Substitutions in a minibinder against NADH-quinone oxidoreductase subunit C

The target is NADH-quinone oxidoreductase subunit C from Methanomicrobiales, and the sequence used may be one domain of the protein. Its binding site consists mostly of loops and a short helical stretch, with hydrophobic side chains bordered by charged ones.

Target sequence: MTRQALSAEQIAVILQKNGPKSIHDVRTEVWAEGLKKTTVASIWLRTTPADLVATLETVIDIDYPHLAVVSGVDTGDAVELLYHMQVFYGIRGAEVNITIAVPVPKKNLVVPTISHLIPGAVYTEREKQEMLGVTVAGIPDPRGLFLPADFPEGVYPWRKDETGITEDMVNHLWASGRPGDRPAPPVKPKEKKVRKPKEPATENAASKETIPAESPASEPAPAPAPDAPDIADVPEPEVNTNGE

Starting minibinder: SLFLYLYYYFNSGDKKKFLKVFEKIIKEYKDYRKNLFAFYMAPLFEQKHAKKFSEKDYKKIDKLFDKLIKEYKKNR

Predicted starting complex, target first:
């Protein structure tokens, strides 16, 4: 009756042995953090959209994970989704972080939902649909969560291509809606070649976006979607409703 | 994510809390596109709720926007 924790290296071997053959770029890191030298272990791997569910099932066979967040980044030809989770969560000193990276080609921006395996994923999945334009196939409630109903179609705020939000769009809104005449700062589109050089290195905002996203999920105390059935931007718990 | 709070207050129409979260996003996130999106949401808030930000708030928002653009272009 011992649920025996496994090392990152052991888990990586199991994932590569028992998981889909598309699993690749597997890396492990183990280090000590803080004054107490607490061990932190981490696994990174990449797979395909078609094999995401099977990869996650292989993780579940080891230990049911705590999903921290799904983050996403526009890498040019693809939107790469990062599924950040922990196994052996809650076992002191045994927790292992797992990041499953799934590049979703822009030619076919579809990835399967994982909400049937991890129901709490639906909220962060809906965010990626709205912000990056990925279709999460099978998601229980595909409706928009964050963007206003009249937000322009085909515009995805976190994309880095022509479908993203531009300085001109911001300036136009400020100019047209403000009676004062302070013009918005001039937008300089010709500086497009200036990209954030280490955008991915910021964990693709995974650390920042994800944590707050978890917060609302864990805290939208006011989340009790009001009576208004469709307001709930808080599909969390029961909601699902609106996150409906 | 702080964007979830931004969306919540965007929909509820709570101007004070919307602006508070907005400012926190601009200060804490270091992603140009995400920050630019937050600036896009602010005028939409005014349109959705027929509420105007104060002159003080406009000055603050304009200052933050100028800073964002300047920093992004300077630190490429």
């Amino acid at each position: 009756m011992t649920r025996q924790a496994l090392s990152a290296e052991q888990i990586a071997v199991i994932l590569q042995k028992n998981g889909p053959k598309s699993i690749h770029d597997v890396r492990t890191e183990v280090w000590a953090e803080g004054l107490k030298k607490t061990t932190v272990a981490s696994i990174w791997l990449r797979t395909t959209p078609a094999d995401l569910v099977a990869t996650l099932e292989t993780v579940i066979d080891i230990d049911y994970p705590h999903l921290a967040v799904v983050s996403g980044v526009d890498t040019g030809d693809a939107v790469e989704l990062l599924y950040h989770m922990q196994v052996f969560y809650g076992i002191r000193g045994a927790e292992v972080n797992i990041t499953i990276a799934v590049p979703v080609p822009k030619k076919n921006l579809v990835v399967p939902t994982i909400s049937h395996l991890i129901p709490g994923a639906v909220y962060t999945e809906r965010e990626k649909q709205e912000m990056l334009g990925v279709t999460v196939a099978g998601i229980p409630d595909p409706r928009g969560l964050f963007l206003p109903a009249d937000f322009p179609e085909g515009v995805y705020p976190w994309r880095k291509d022509e479908t993203g939000i531009t300085e001109d769009m911001v300036n136009h809104l400020w100019a047209s809606g403000r009676p004062g005449d302070r013009p918005a700062p001039p937008v300089k589109p010709k500086e497009k070649k200036v990209r954030k050089p280490k955008e991915p290195a910021t964990e693709n905002a995974a650390s920042k976006e994800t944590i707050p996203a978890e917060s609302p999920a864990s805290e939208p105390a006011p989340a009790p979607a009001p009576d208004a059935p469709d307001i709930a931007d808080v599909p969390e718990p029961e909601v699902n409703t609106n996150g409906e | 994510s702080l964007f979830l709070y931004l969306y919540y207050y965007f929909n509820s129409g709570d101007k004070k809390k919307f602006l508070k979260v907005f400012e926190k996003i601009i200060k804490e996130y270091k992603d140009y596109r995400k920050n630019l999106f937050a600036f896009y949401m602010a005028p939409l808030f005014e349109q959705k709720h027929a509420k105007k930000f104060s002159e003080k708030d406009y000055k603050k928002i304009d200052k933050l926007f100028d800073k964002l653009i300047k920093e992004y272009k300077k630190n490429r």

Structures and outcomes here are computed rather than measured, with each change judged by how favorable the predicted interface looks.

The binder has 76 residues, so every residue numbered above 100 belongs to the target. At the start, binder helix 3 lies across target residues including L147, F151, I165, V170 and L173. Helix 1 reaches F146, P148 and W158, while helix 4 meets E167, V170, W174 and R178. Each mutant is made from, and compared with, the best design so far, called the parent.

What happens with D31A and M41G? The binder's D31 is a loop residue with no steady partner, while M41 in helix 3 rests against target P148. The modelled interface deteriorates, and the parent stays. The mutant cannot be placed reliably on the target. Glycine removes a packing side chain and tends to loosen helices, making it a plausible cause, though D31A may contribute.

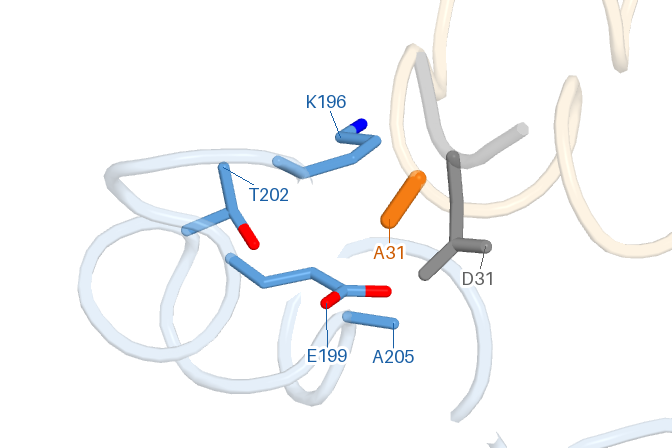
D31A overlaid on the parent's pose near target K196, E199, T202 and A205, with the old side chain gray, the new one orange and target residues blue. The close-ups each come from a single predicted structure, whose polar contacts are dashed; the text counts only contacts that most of the models share.

How does the pair S1D and F65K fare? S1, at the binder's tip, only grazes target E127, I211 and E214, and F65 in helix 4 lies against V170. Predicted affinity is about the same, so neither is kept. In a shifted pose, D1 has no lasting contact, K65 hydrogen bonds to N171, and binder L36 leaves E167. The new polar contact may offset the lost packing.

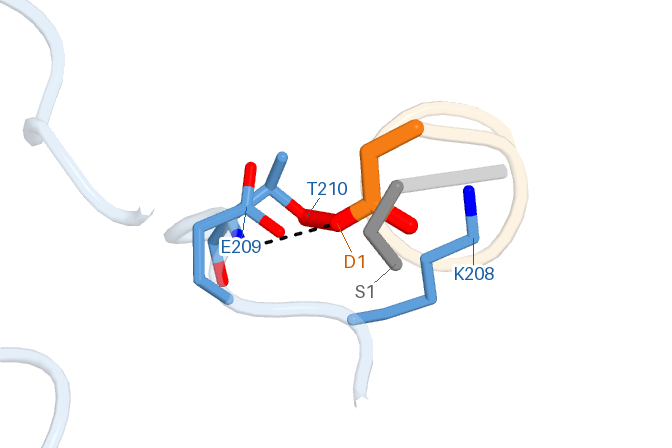
S1D near target K208, E209 and T210, with the parent overlaid on the new pose.

And if S1D comes with K34R? Besides the loosely placed S1, this changes a helix 3 lysine that leans on target W158. Predicted binding is essentially unchanged, and the parent remains. Arginine preserves a long, positive side chain, which may explain the tolerance, but the mutant's placement is too uncertain to show its contacts.

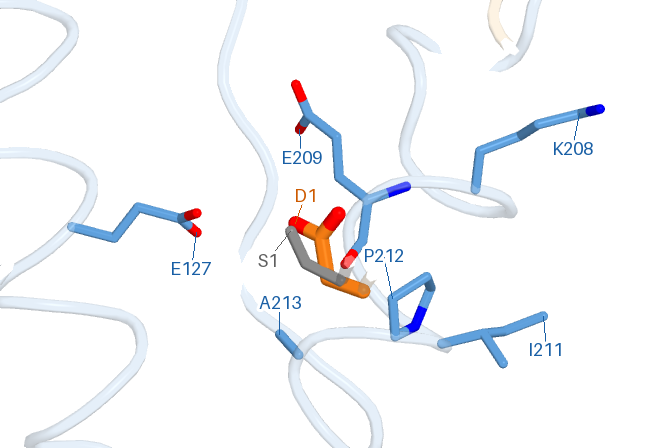
S1D on the parent's pose, near target E127, K208, E209 and I211.

What does Y40M do? Y40 in binder helix 3 sits among target F151, I165, M169, V170 and L173. The substitution is predicted to diminish binding and is dropped. No dependable pose emerges, but a slim, flexible methionine probably fills this broad hydrophobic patch less well than an aromatic ring.

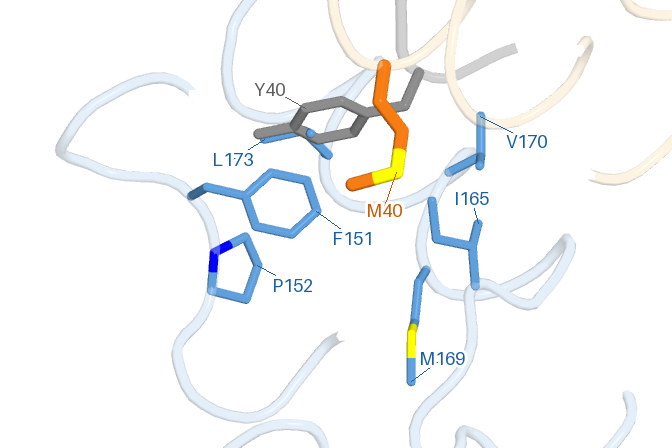
Y40M among target F151, P152, I165, M169, V170 and L173.

What follows from K73L? This helix 4 lysine forms a salt bridge with target E167. The result is a predicted loss, so lysine stays. Leucine cannot pair with the glutamate and may leave hydrophobic surface exposed in polar surroundings, although that is tentative without a reliable pose.

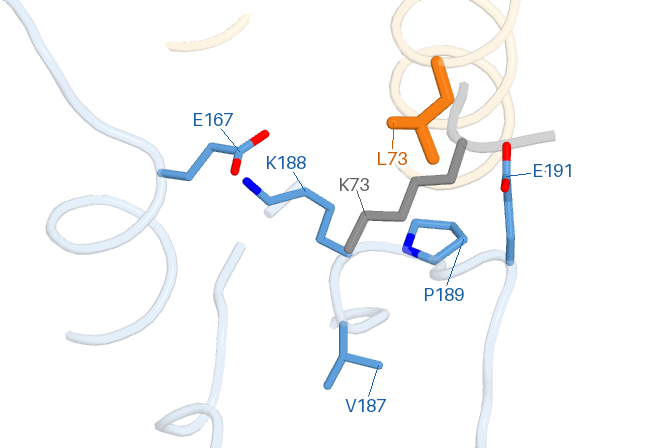
K73L beside target E167, V187, K188, P189 and E191.

What about K73E together with L4Y? K73 again starts from its bridge to E167, and L4 in helix 1 touches target Y123 and F146. The modelled interface holds about level, and neither is adopted. Y4 keeps F146 and hydrogen bonds to the Y123 backbone, while E73 finds no partner. The pose moves, and binder F39 loses its backbone hydrogen bond to W174. Gains and losses may cancel, or the bridge itself may matter little.

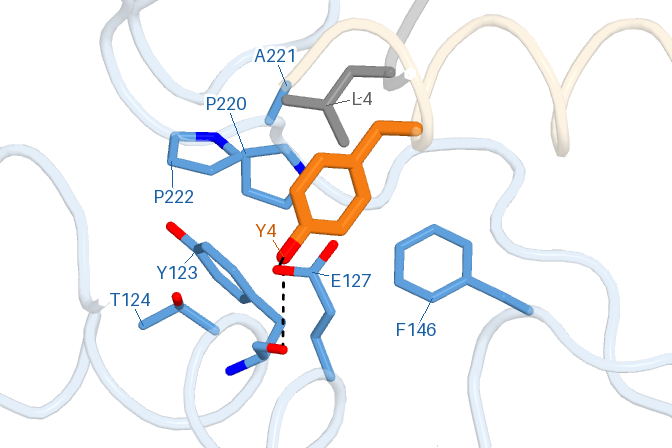
L4Y with target Y123, T124, E127 and F146.

How do R33H and F39V affect helix 3? R33 lies along target K160 and hydrogen bonds to the I165 backbone, while the backbone of F39 bonds to W174. This mutant is predicted to bind more weakly and is set aside. Its contacts are unresolved. Histidine lacks arginine's reach and branched valine suits helices poorly, so either could be responsible.

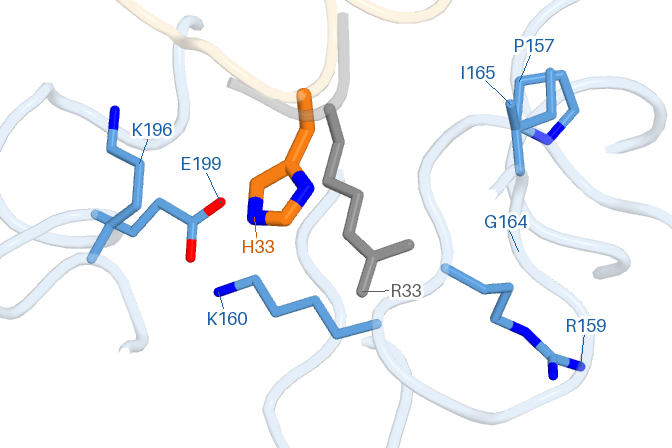
R33H on the parent's pose, near target P157, R159, K160 and I165.

What comes of R33N with F65R? These replace the arginine touching target K160 and I165 and the helix 4 ring touching V170. Predicted affinity is lower, and the parent is retained. A charge beside hydrophobic V170 could be costly, but lysine was tolerated at position 65, and there is no trustworthy pose to explain the difference.

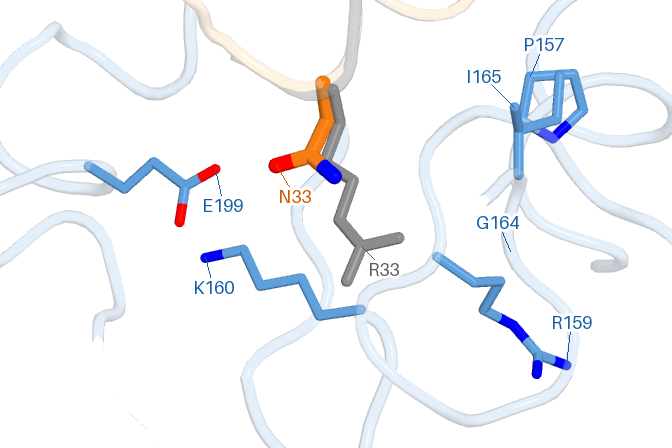
R33N on the parent's pose, near target R159, K160, G164 and I165.

What does R33N do alone? The arginine that meets K160 and I165 is replaced, and F65 stays. The modelled interface improves, and this mutant becomes the parent. The binder shifts, with N33 still against K160 and now hydrogen bonded to the R159 backbone. A short, neutral amide may suit this positive target loop better than arginine does. The comparison also points to F65R as the liability in the previous mutant.

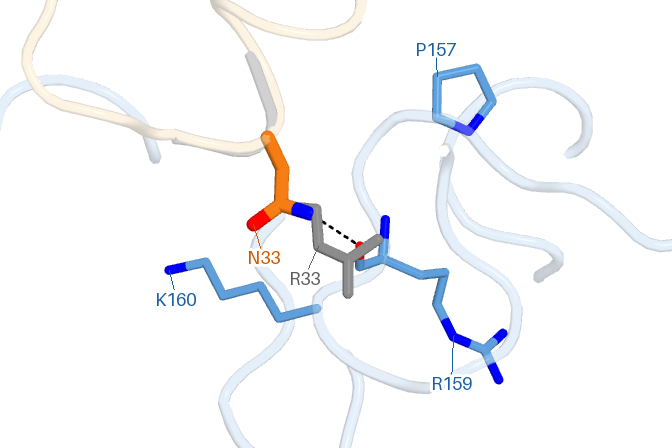
R33N with target P157, R159 and K160, the parent overlaid on the new pose.

What if L4Y, P43A and L44M are combined? In this parent, L4 has no steady contact. In helix 3, P43 touches target L173 and W174, and L44 touches L173. The trio is predicted to boost binding and is carried forward. Y4 meets P229, A43 keeps the proline's partners, and M44 spreads over P148, D150, F151 and L173. As the pose adjusts, binder F39 gains V170, Y40 gains P152 and Q47 gains L173, while L36 loses V170, F37 loses M131 and A42 loses W174. Removing proline may steady the helix, and methionine reaches further, but the credit cannot be divided.

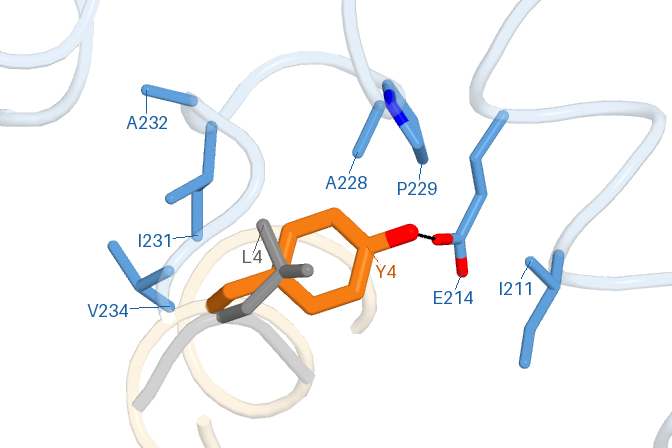
L4Y near target A228, P229, I231 and V234, with the parent overlaid on the new pose.

What is the effect of L36Q and K67M? L36 in helix 3 nestles against target I165 and T166, whereas K67 in helix 4 has no regular partner. There is a large predicted loss, and both are discarded. The mutant has no well-defined placement. A polar amide in place of an interface leucine seems the likelier cause, though K67M is not tested separately.

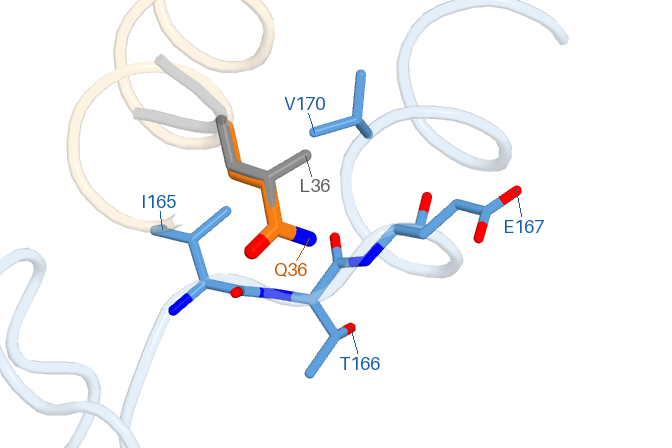
L36Q on the parent's pose, beside target I165, T166, E167 and V170.

Where do M44L and Q47K lead? Both sit in helix 3, where M44 covers target P148, D150, F151 and L173, and Q47 touches L173 and G177. Predicted affinity hardly moves, so the parent stands. In the altered pose, L44 retains only L173, which K47 merely brushes. The thinner contacts do not explain the level result.

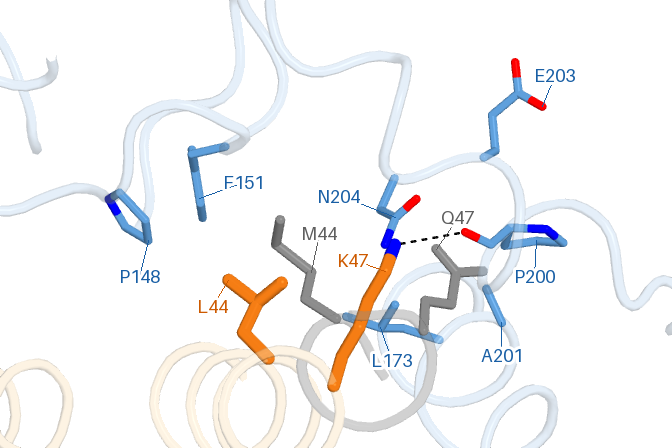
M44L and Q47K with target P148, F151 and L173.

How does the binder respond to N33D and F65Y? N33 bonds to the target's R159 backbone and touches K160, while F65 now rests on V170 and N171. The modelled interface deteriorates sharply, and the pair is rejected. Yet D33 forms a salt bridge with K160, and Y65 keeps its packing and adds a hydrogen bond to N171. The pose changes, restoring binder L36 to V170 and F37 to M131 but separating F39 from V170, Y40 from P152 and M44 from D150. These exchanges do not clearly account for so large a drop.

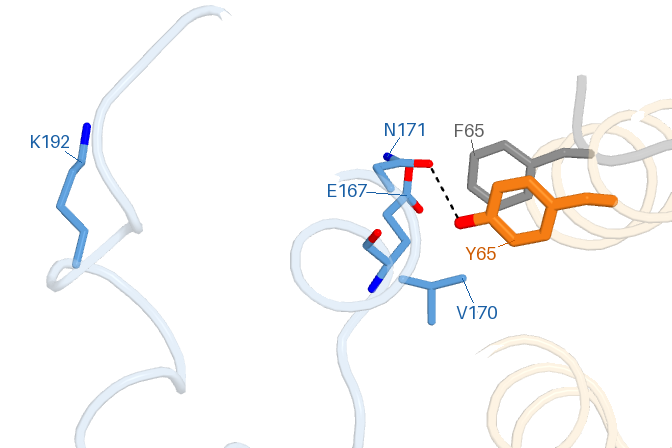
F65Y with target E167, V170, N171 and K192.

What do F10Y and E46N bring? F10 in helix 1 lies on target P148, and E46 in helix 3 only skims W174 and G177. The mutant is predicted to bind more tightly and becomes the parent. Y10 keeps P148 and hydrogen bonds to D150, while N46 settles against W174 and bonds to the G177 backbone. Binder F37 regains M131 as the pose shifts. Both substitutions add polar anchors beside existing packing, and either or both may help.

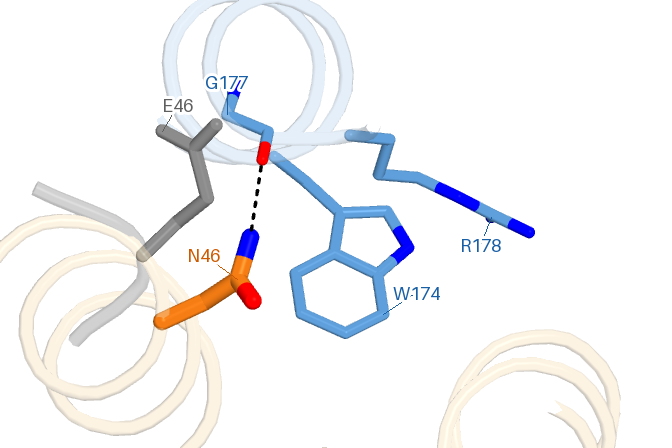
E46N with target W174, G177 and R178.

What happens when F3Y, N35I and M44R come together? F3 in helix 1 touches target W158, N35 in helix 3 has no stable contact, and M44 spans P148, D150, F151 and L173. They are predicted to diminish binding, and none is kept. Y3 stays on W158 and I35 remains unengaged. R44 keeps P148 and L173 and forms a salt bridge with D150, but gives up F151. In the shifted pose, binder S1, Y5 and D31 pick up E127, A225 and K160 respectively, while Y7 leaves P148, F37 leaves F151 and Y10 loses its bond to D150. Arginine may compete with Y10 and disturb the packing, though its effect is not isolated.

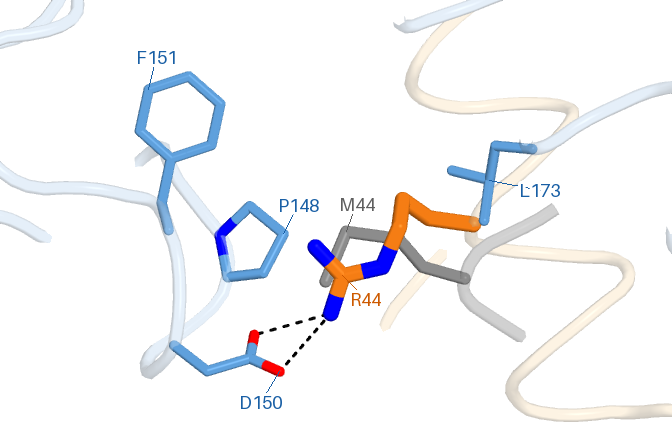
M44R among target P148, D150, F151 and L173.

And what of M44E with Q47E? M44 occupies the same patch, while Q47 now lies against target L173 and hydrogen bonds to its backbone and to S176. Predicted affinity is far lower, leaving the parent in place. E44 touches P148 and L173 but sits close to the negative D150, and E47 retains only the S176 bond. The binder moves, and L36 gains E167, but Y7 loses L147 and P148, and Y10 loses its D150 bond. Charge repulsion is a likely contributor, perhaps with the reduced contact at position 47.

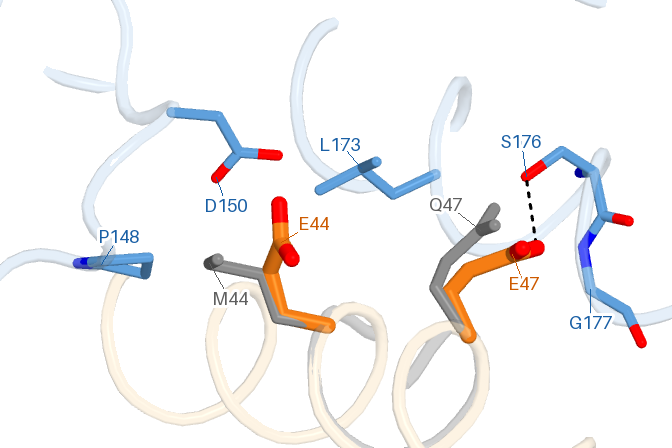
M44E and Q47E with target P148, D150, L173, S176 and G177, the parent overlaid on the new pose.

How does Q47K fare alongside K73M? Q47 engages target L173 and S176, and K73 has no steady contact in this parent. The pair gives a predicted gain and is kept. K47 lies along L173 and G177 and hydrogen bonds to S176, while M73 remains unengaged. With the change in pose, binder F39 leaves V170 and M44 leaves P148. Lysine's long stem and polar tip may suit this edge, but Q47K brought no gain alongside M44L, so context or K73M may matter.

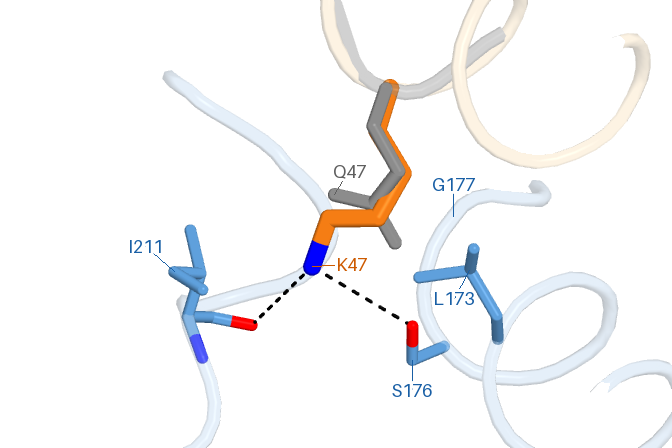
Q47K near target L173, S176, G177 and I211, with the parent overlaid on the new pose.

This last mutant is the best design overall, carrying L4Y, F10Y, R33N, P43A, L44M, E46N, Q47K and K73M. Its interface is modelled with confidence, and it is predicted to bind far more tightly than the starting design.

Final sequence: SLFYYLYYYYNSGDKKKFLKVFEKIIKEYKDYNKNLFAFYMAAMFNKKHAKKFSEKDYKKIDKLFDKLIKEYMKNR

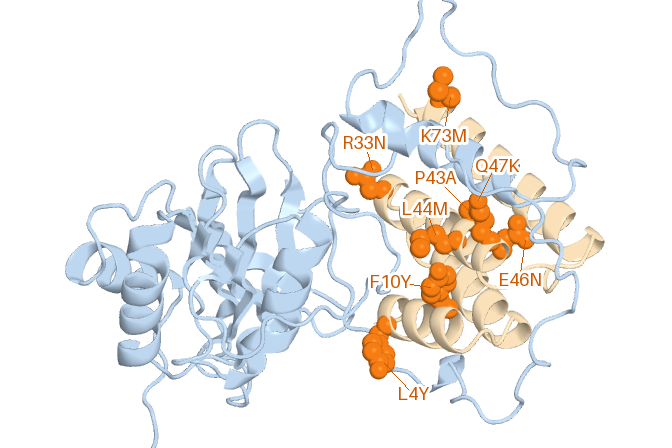
The final complex, with the target pale blue, the binder pale orange and side chains that differ from the start as orange spheres.

What, then, does this target want from a binder? The predictions favor a hydrophobic face on helix 3, with L36 against target I165 and T166, and aromatic F37 and Y40 covering the surface around F151 and I165. Only for Y40 is that preference tested alone. They also favor a short, neutral asparagine at position 33, although it has no steady contact in the final model. Small A43 and flexible, uncharged M44 beside target L173 are supported as part of a group.

Around this center, the favored design combines packing with hydrogen bonds, from binder Y10 to D150, N46 to G177 and K47 to S176. Helix 1 aromatics cover target F146, P148 and W158. Binder F53, Y58 and I61 gather around W174, and D62 pairs with R178 and R182, though these positions are never varied. F65 supplies a ring against V170 and N171.

The predictions argue most directly against methionine at 40 and arginine at 65. Combined substitutions also caution against glutamine at 36, glycine at 41, the pairs R33H with F39V and N33D with F65Y, and a charge at 44, especially a negative one beside target D150. A new salt bridge or hydrogen bond does not by itself ensure a predicted gain, so each is best judged together with the packing around it.